The starting design is a 63-residue minibinder aimed at a cupin type-2 domain-containing protein from Alphaproteobacteria.

The starting binder: SFKSKAALFQRVLEVLEAEARKLGETVDPESIYDYFSREEMREILRRAGFSDEDIERLLATLR

Its target: MTDHIPQYSWETIPERELRSGVVQKVFRGDDVLIGQTTLHPGMTTAPHSHPYEQIFMILKGRVTLHVGDQSFDCPAGTVVRIPPNVIHWADGPREEDGPALNMDVWTPLRPDYAEHTTYQTDRFSR

Backbone model:
Amino acid sequence: MTDHIPQYSWETIPERELRSGVVQKVFRGDDVLIGQTTLHPGMTTAPHSHPYEQIFMILKGRVTLHVGDQSFDCPAGTVVRIPPNVIHWADGPREEDGPALNMDVWTPLRPDYAEHTTYQTDRFSR
Amino acid sequence: SFKSKAALFQRVLEVLEAEARKLGETVDPESIYDYFSREEMREILRRAGFSDEDIERLLATLR
């Protein structure tokens, strides 16, 4: 008999709008946070940094990613490591390219996004 | 002035986060640009010594 392990689906995980045109779902482990984000054409741009390492992925569509002074053309299949404390931002997809599907992994666990994982009752019922 | 957008944005983020903290707020890095109006950002950044050219570069990027 194994311990109970709940199953979740990105399809039903609650979403939130981070900012105009940027809609995100988050899922946490103990030390890792994963985000699945839809990036719409016309989204607002928010250059930022944080103390967490980030693995940036594009699963569908195409965006431009800026990490420090480098820029990356990011079609589906892109994987980029963003070091901790480096300024980064994305330009939204072009209108003709439609929405992009982004996946991010942060480590260590970022507490600001972890508050949106209360649907994972086995982590918050303690 | 700043030689790159990354250097400009790094300094801007530092200044805006410090200003929000003075007001008793903790704001996510991605949300800081919505916490202040465009005019508030101009005033804050001018007070911090940014040139008008650099302030307008930031605002053009933010749309």

The binder lays its first helix across a patch made mostly of target loops. Binder K5 rests on the target's W89, A6 on G68, F9 on P47, I87 and W89, and L13 on H48. In the binder loop that follows, E30 hydrogen-bonds to the target's H48 and Y113, and Y33 lies against A46 and P47. Every structure and outcome here is computed, with nothing measured in a lab. Mutations are always in the binder, and each variant is compared with the working design, the best one so far.

Binder L13 touches the target's H48, while T61, in the third helix, only grazes target T45. True or false: L13→H/T61→V changes binding very little. True, according to the prediction, so the starting design stays. H13 still meets H48, and V61 settles against the target's T45 and P47, with no net gain.

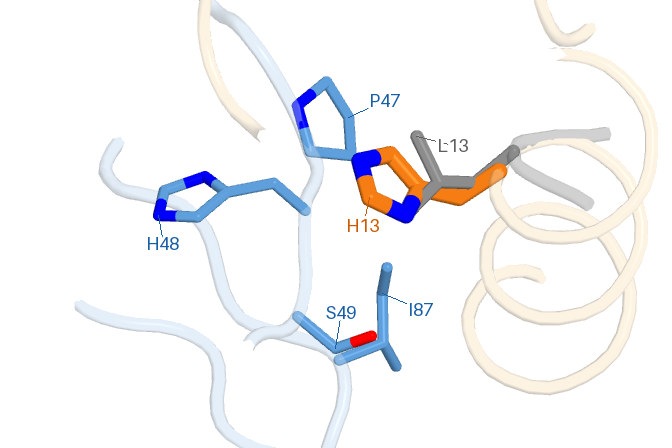
L13→H near target H48 and S49, with the old side chain in gray, the new one in orange and target residues in blue. Each close-up shows one of several predicted models, with close polar atoms joined by dashes; the text counts only contacts that most of the models share.

In the first helix, F9 covers the target's P47, I87 and W89, and L13 sits on H48. Does F9→L/L13→F disrupt the association? No, the predicted association is far stronger, and this becomes the working design. L9 keeps the same three partners, F13 reaches target S49 as well as H48, and binder Q10 gains a hydrogen bond to S49. The aromatic ring may fit better one turn along the helix, though this pair alone can't divide the credit.

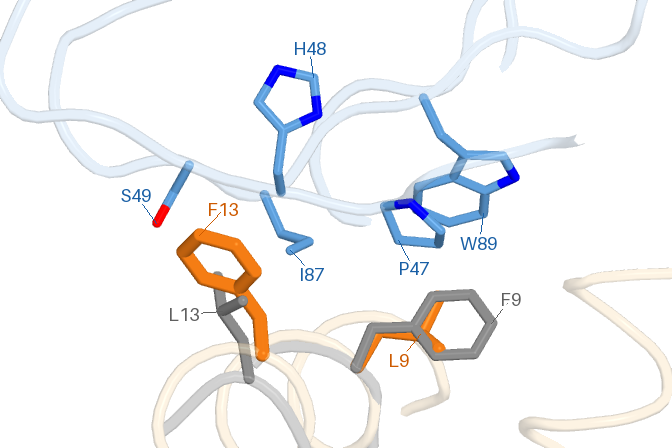
F9→L/L13→F among target P47, H48, S49, I87 and W89.

Binder D28 now forms a salt bridge with the target's R16 and a hydrogen bond with Y113, while S31 hydrogen-bonds to the backbone of target L18. Up, down, or flat: binding after D28→Y/S31→Y? Down, in the model. Y28 finds the target's D112 and E115, and Y31 leans on L18, but the original polar links are gone. Two bulky rings may be a poor trade for them.

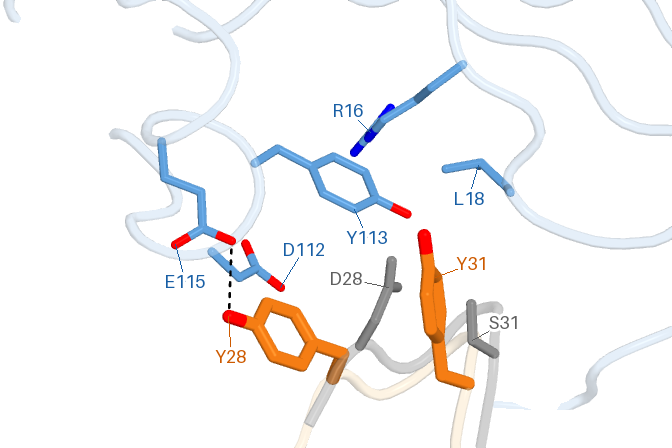
D28→Y/S31→Y beside target R16, L18, D112, Y113 and E115.

How would D28→L alone, replacing that same partner of target R16 and Y113, change the interaction? It is predicted to strengthen it, and L28 is carried forward. The leucine nestles against the target's D112 and Y113, and binder E30 switches its salt bridge from target R19 to R110. Nonpolar packing, without a negative charge near D112, seems to be worth more than the lost bridge to R16.

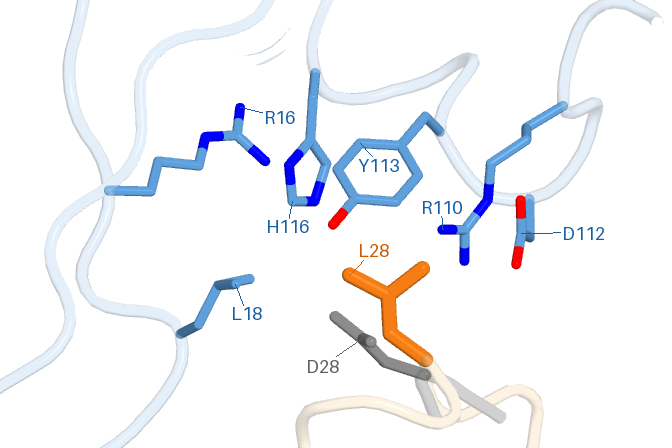
D28→L near target R16, R110, D112 and Y113.

With L28 on the target's D112 and Y113, and D34 just brushing target L18, R19 and S20, is there any binding benefit from L28→A/D34→M? None: the pair is a large predicted liability. A28 keeps both neighbours but has less surface to offer, and M34 makes little contact. Binder E30 and S31 also lose hydrogen bonds to target R19 and L18, so either mutation may be unsettling the loop.

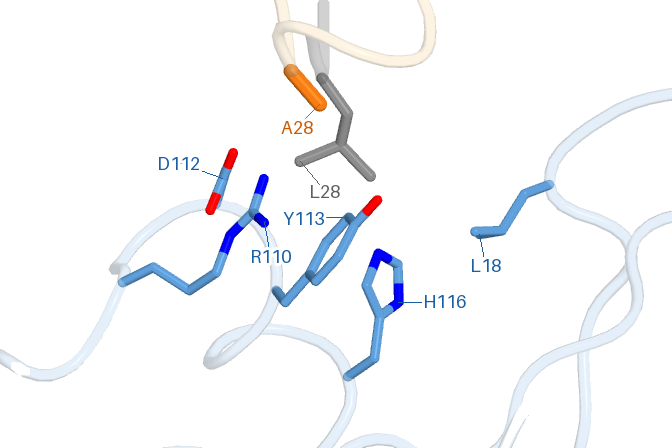
L28→A beside target D112 and Y113.

Binder K5 lies against the target's W89. Is K5→F likely to hurt the interaction? No, the modelled interaction stays about the same, and K5 is retained. Two aromatic rings might seem a natural match, but F5 hardly reaches W89.

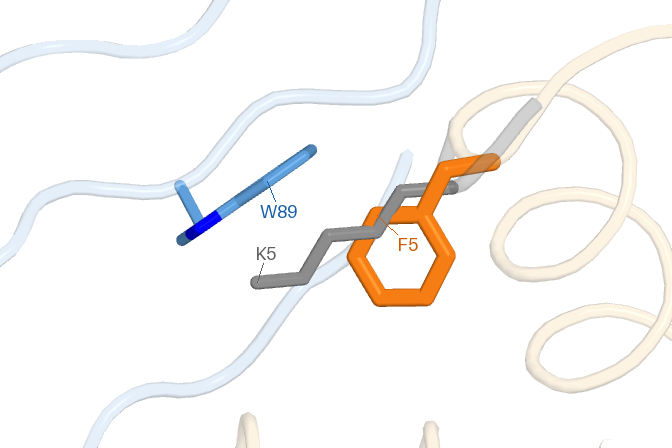
K5→F next to target W89.

L9 sits on the target's P47 and W89, and L28 on D112 and Y113. True or false: L9→K/L28→R changes binding very little. False; predicted binding deteriorates sharply. The variant has no reliable placement on the target, so there are no new contacts to read. Both mutations put a charge where leucine was packing, a plausible cost at either site.

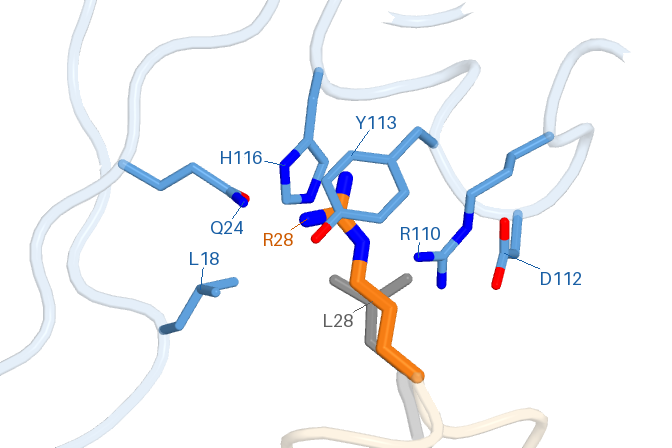
L28→R overlaid on the working design's pose, near target R110, D112 and Y113.

Binder E30 presses on the target's H48, pairs with R110 and hydrogen-bonds through its backbone to R19. Does E30→G disrupt the association? Yes, severely, in the prediction. Of those contacts, glycine keeps only the backbone bond. This single mutation suggests that the glutamate side chain is an anchor, although glycine's flexibility may add to the damage.

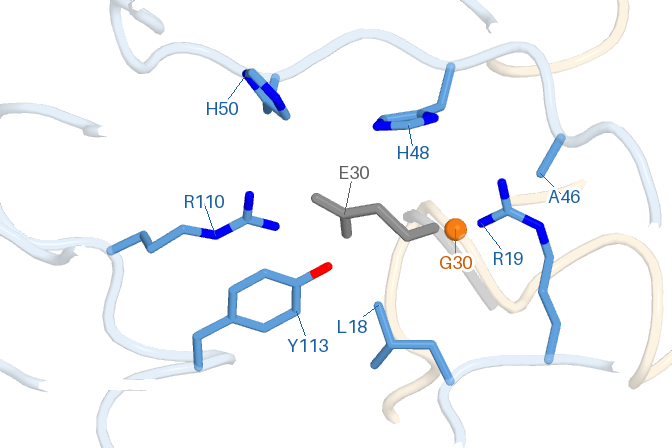
E30→G among target R19, H48 and R110.

D34 skims the target around R19, L58 has no lasting contact, and the backbone of T61 hydrogen-bonds to target T45. Up, down, or flat: binding after D34→E/L58→A/T61→V? Up, by the prediction, and all three join the working design. The longer E34 reaches the target's R19, V61 keeps the T45 bond while adding nonpolar contact with W89, and A58 stays off the interface. Binder F13 and T26 also pick up target I87 and D112, respectively. No one mutation can claim the gain, especially as V61 appeared earlier in a neutral pair.

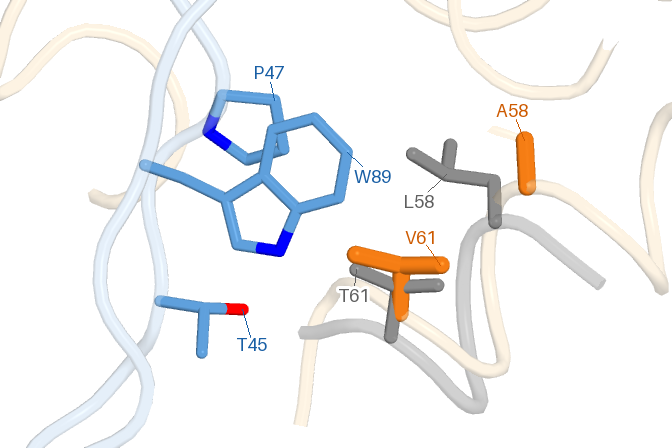
T61→V and L58→A with target T45, P47 and W89.

E30 now touches the target's L18 along with H48, R19 and R110, and S31 still bonds to the L18 backbone. How would E30→I/S31→V change the interaction? It is expected to weaken it greatly. Both new side chains touch L18, and I30 keeps H48, but the salt bridge and the hydrogen bonds disappear. Nonpolar contact apparently can't stand in for polar pairing in this stretch.

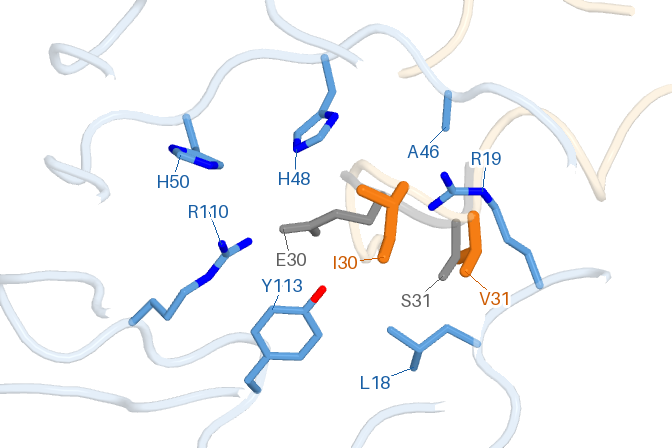
E30→I/S31→V near target L18, R19, H48 and R110.

Binder F13 spans the target's H48, S49 and I87. Any binding benefit from F13→L? None; the model shows a heavy loss. Leucine keeps H48 and S49 but falls short of I87. Since nothing else was mutated, the broad phenylalanine ring probably accounts for a good part of the earlier gain from F9→L/L13→F.

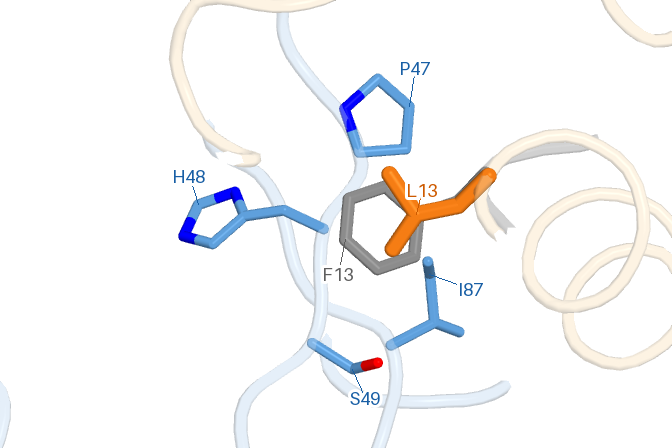
F13→L against target H48, S49 and I87.

L28 rests on the target's D112 and Y113, V61 holds T45 and W89, and R63 only grazes target G42, M43 and T45. Is L28→Q/V61→I/R63→Q likely to hurt the interaction? Yes, it is predicted to hurt. Q28 hydrogen-bonds to the target's R16, H116 and D112 backbone, but I61 loses its hold on T45 and W89, and Q63 remains marginal. The new bonds may not repay the lost packing, since polar groups must shed water to form them.

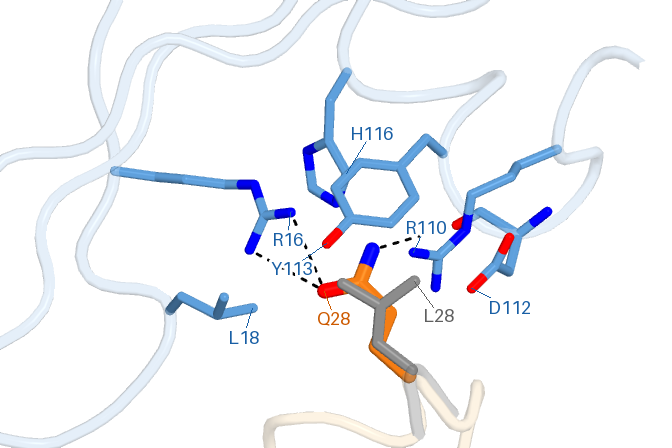
L28→Q among target R16, D112, Y113 and H116.

Q10 hydrogen-bonds to the target's S49, P29 touches H48, and E30 bridges to R110. True or false: Q10→H/P29→E/E30→S changes binding very little. False; computed binding falls steeply. H10 keeps the S49 bond, while S30 retains only its backbone link to target R19. E29 takes over the R110 salt bridge, but close to the target's negative D112. That repulsion, the loss of a rigid proline and the shortened side chain at position 30 could all contribute.

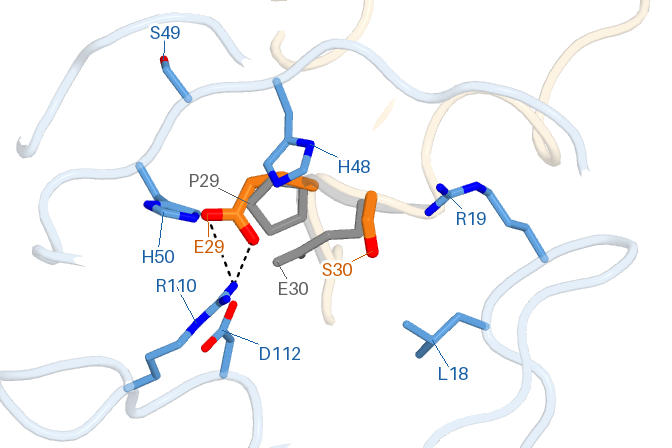
E30→S and P29→E near target R19, H48, R110 and D112.

Binder L9 lies on the target's P47 and W89. Does L9→F disrupt the association? Yes, the modelled association weakens. F9 adds target I87, but binder F13 loses it, and V61 loses its bond to target T45. The larger ring seems to crowd other contacts out, which suggests that leucine also helped in the original pair.

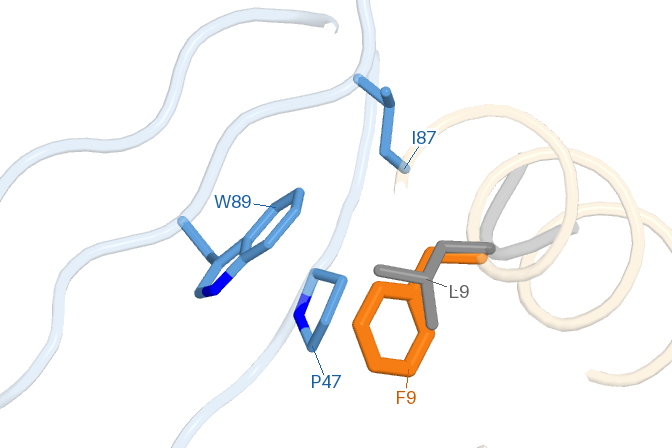
L9→F against target P47, I87 and W89.

A6 sits against the target's G68 and D69, with a backbone hydrogen bond to D69. E30 holds L18, R19, H48 and R110, and L62 touches target P47. Up, down, or flat: binding after A6→M/E30→A/L62→S? Far down in the prediction, with no dependable pose to inspect. Losing the glutamate is a likely cause, given the glycine result, but the other two mutations may share the blame.

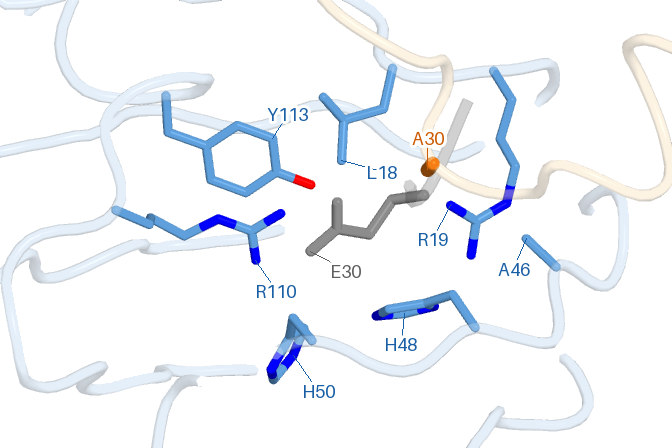
E30→A with target L18, R19, H48 and R110.

How would A6→L/L62→Q, replacing the alanine on target G68 and D69 and the leucine on P47, change the interaction? It would weaken it considerably, the model says. L6 still touches G68 and D69 but loses the backbone bond, and Q62 trades P47 for a backbone bond to target T45. Binder S4, K5 and L9 each lose a contact too, as though the bigger residue were levering the helix away, though Q62 could also be responsible.

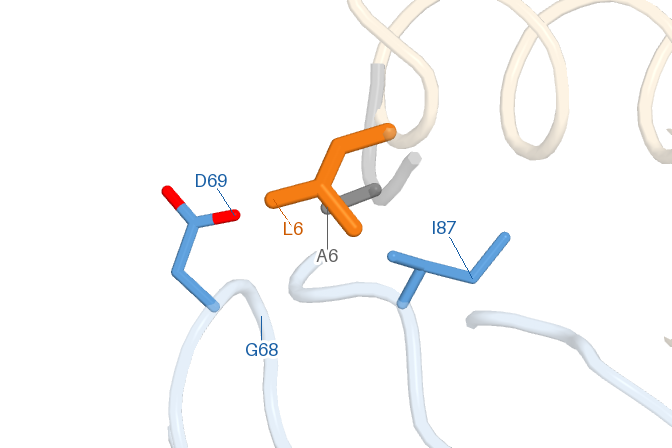
A6→L beside target G68, D69 and I87.

F13 covers the target's H48, S49 and I87. Any binding benefit from F13→M? None: it is a major predicted liability. Methionine reaches all three residues, so its list of partners doesn't explain the drop. Taken with the leucine result, this suggests that the site prefers a flat, rigid ring.

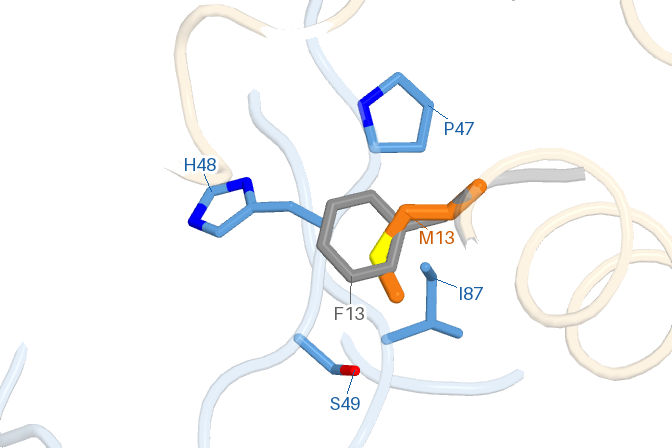
F13→M against target H48, S49 and I87.

Besides F13 on that patch, binder T26 touches the target's D112 and S31 bonds to the L18 backbone. Is F13→L/T26→D/S31→H likely to hurt the interaction? Yes, it is expected to hurt badly. L13 keeps only H48, D26 loses touch with the like-charged D112, and H31 leans on L18 without the hydrogen bond. F13→L was very costly alone, so the effects of the other two are hard to judge.

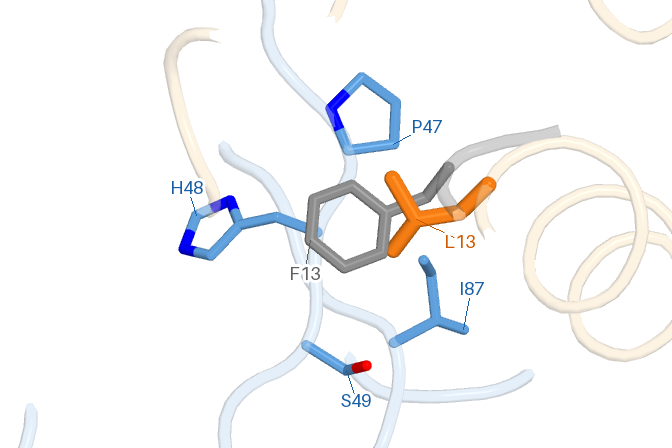
F13→L near target P47, H48, S49 and I87.

The best design overall carries F9→L/L13→F/D28→L/D34→E/L58→A/T61→V. Its interface is confidently modelled, and it is predicted to bind far better than the start.

The final binder: SFKSKAALLQRVFEVLEAEARKLGETVLPESIYEYFSREEMREILRRAGFSDEDIERALAVLR

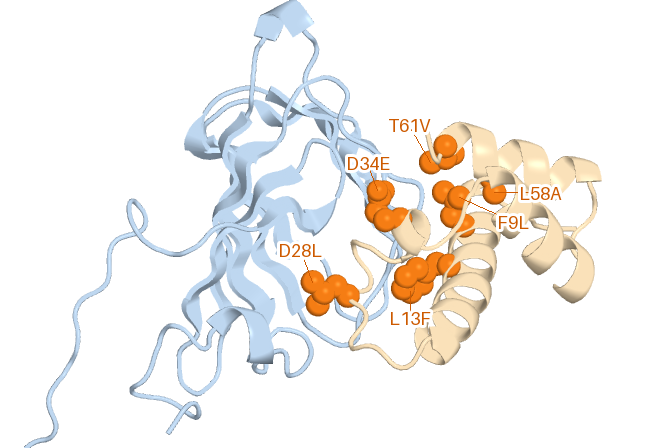
The final complex, with the target in pale blue, the binder in pale orange and the side chains that differ from the start as orange spheres.

For this target, the predictions favor a binder that grips the loop around H48 from both a helix and a loop of its own. On the helix, they favor phenylalanine at position 13 against the target's H48, S49 and I87, and the smaller leucine at 9 against P47 and W89. In the binder loop, they favor leucine at 28 on the target's D112 and Y113, and glutamate at 30, lying on H48 and paired with R110.

The evidence is softer where mutations only came in groups. It points toward a small alanine at 6 beside target G68 and D69, a serine at 31 to bond with the L18 backbone, and the combination of E34, A58 and V61. The changes to avoid, by these predictions, are swapping the ring at 13 for a flexible chain, putting phenylalanine at 9 alongside it, giving up the glutamate at 30, and probably placing charges at 9 or 28.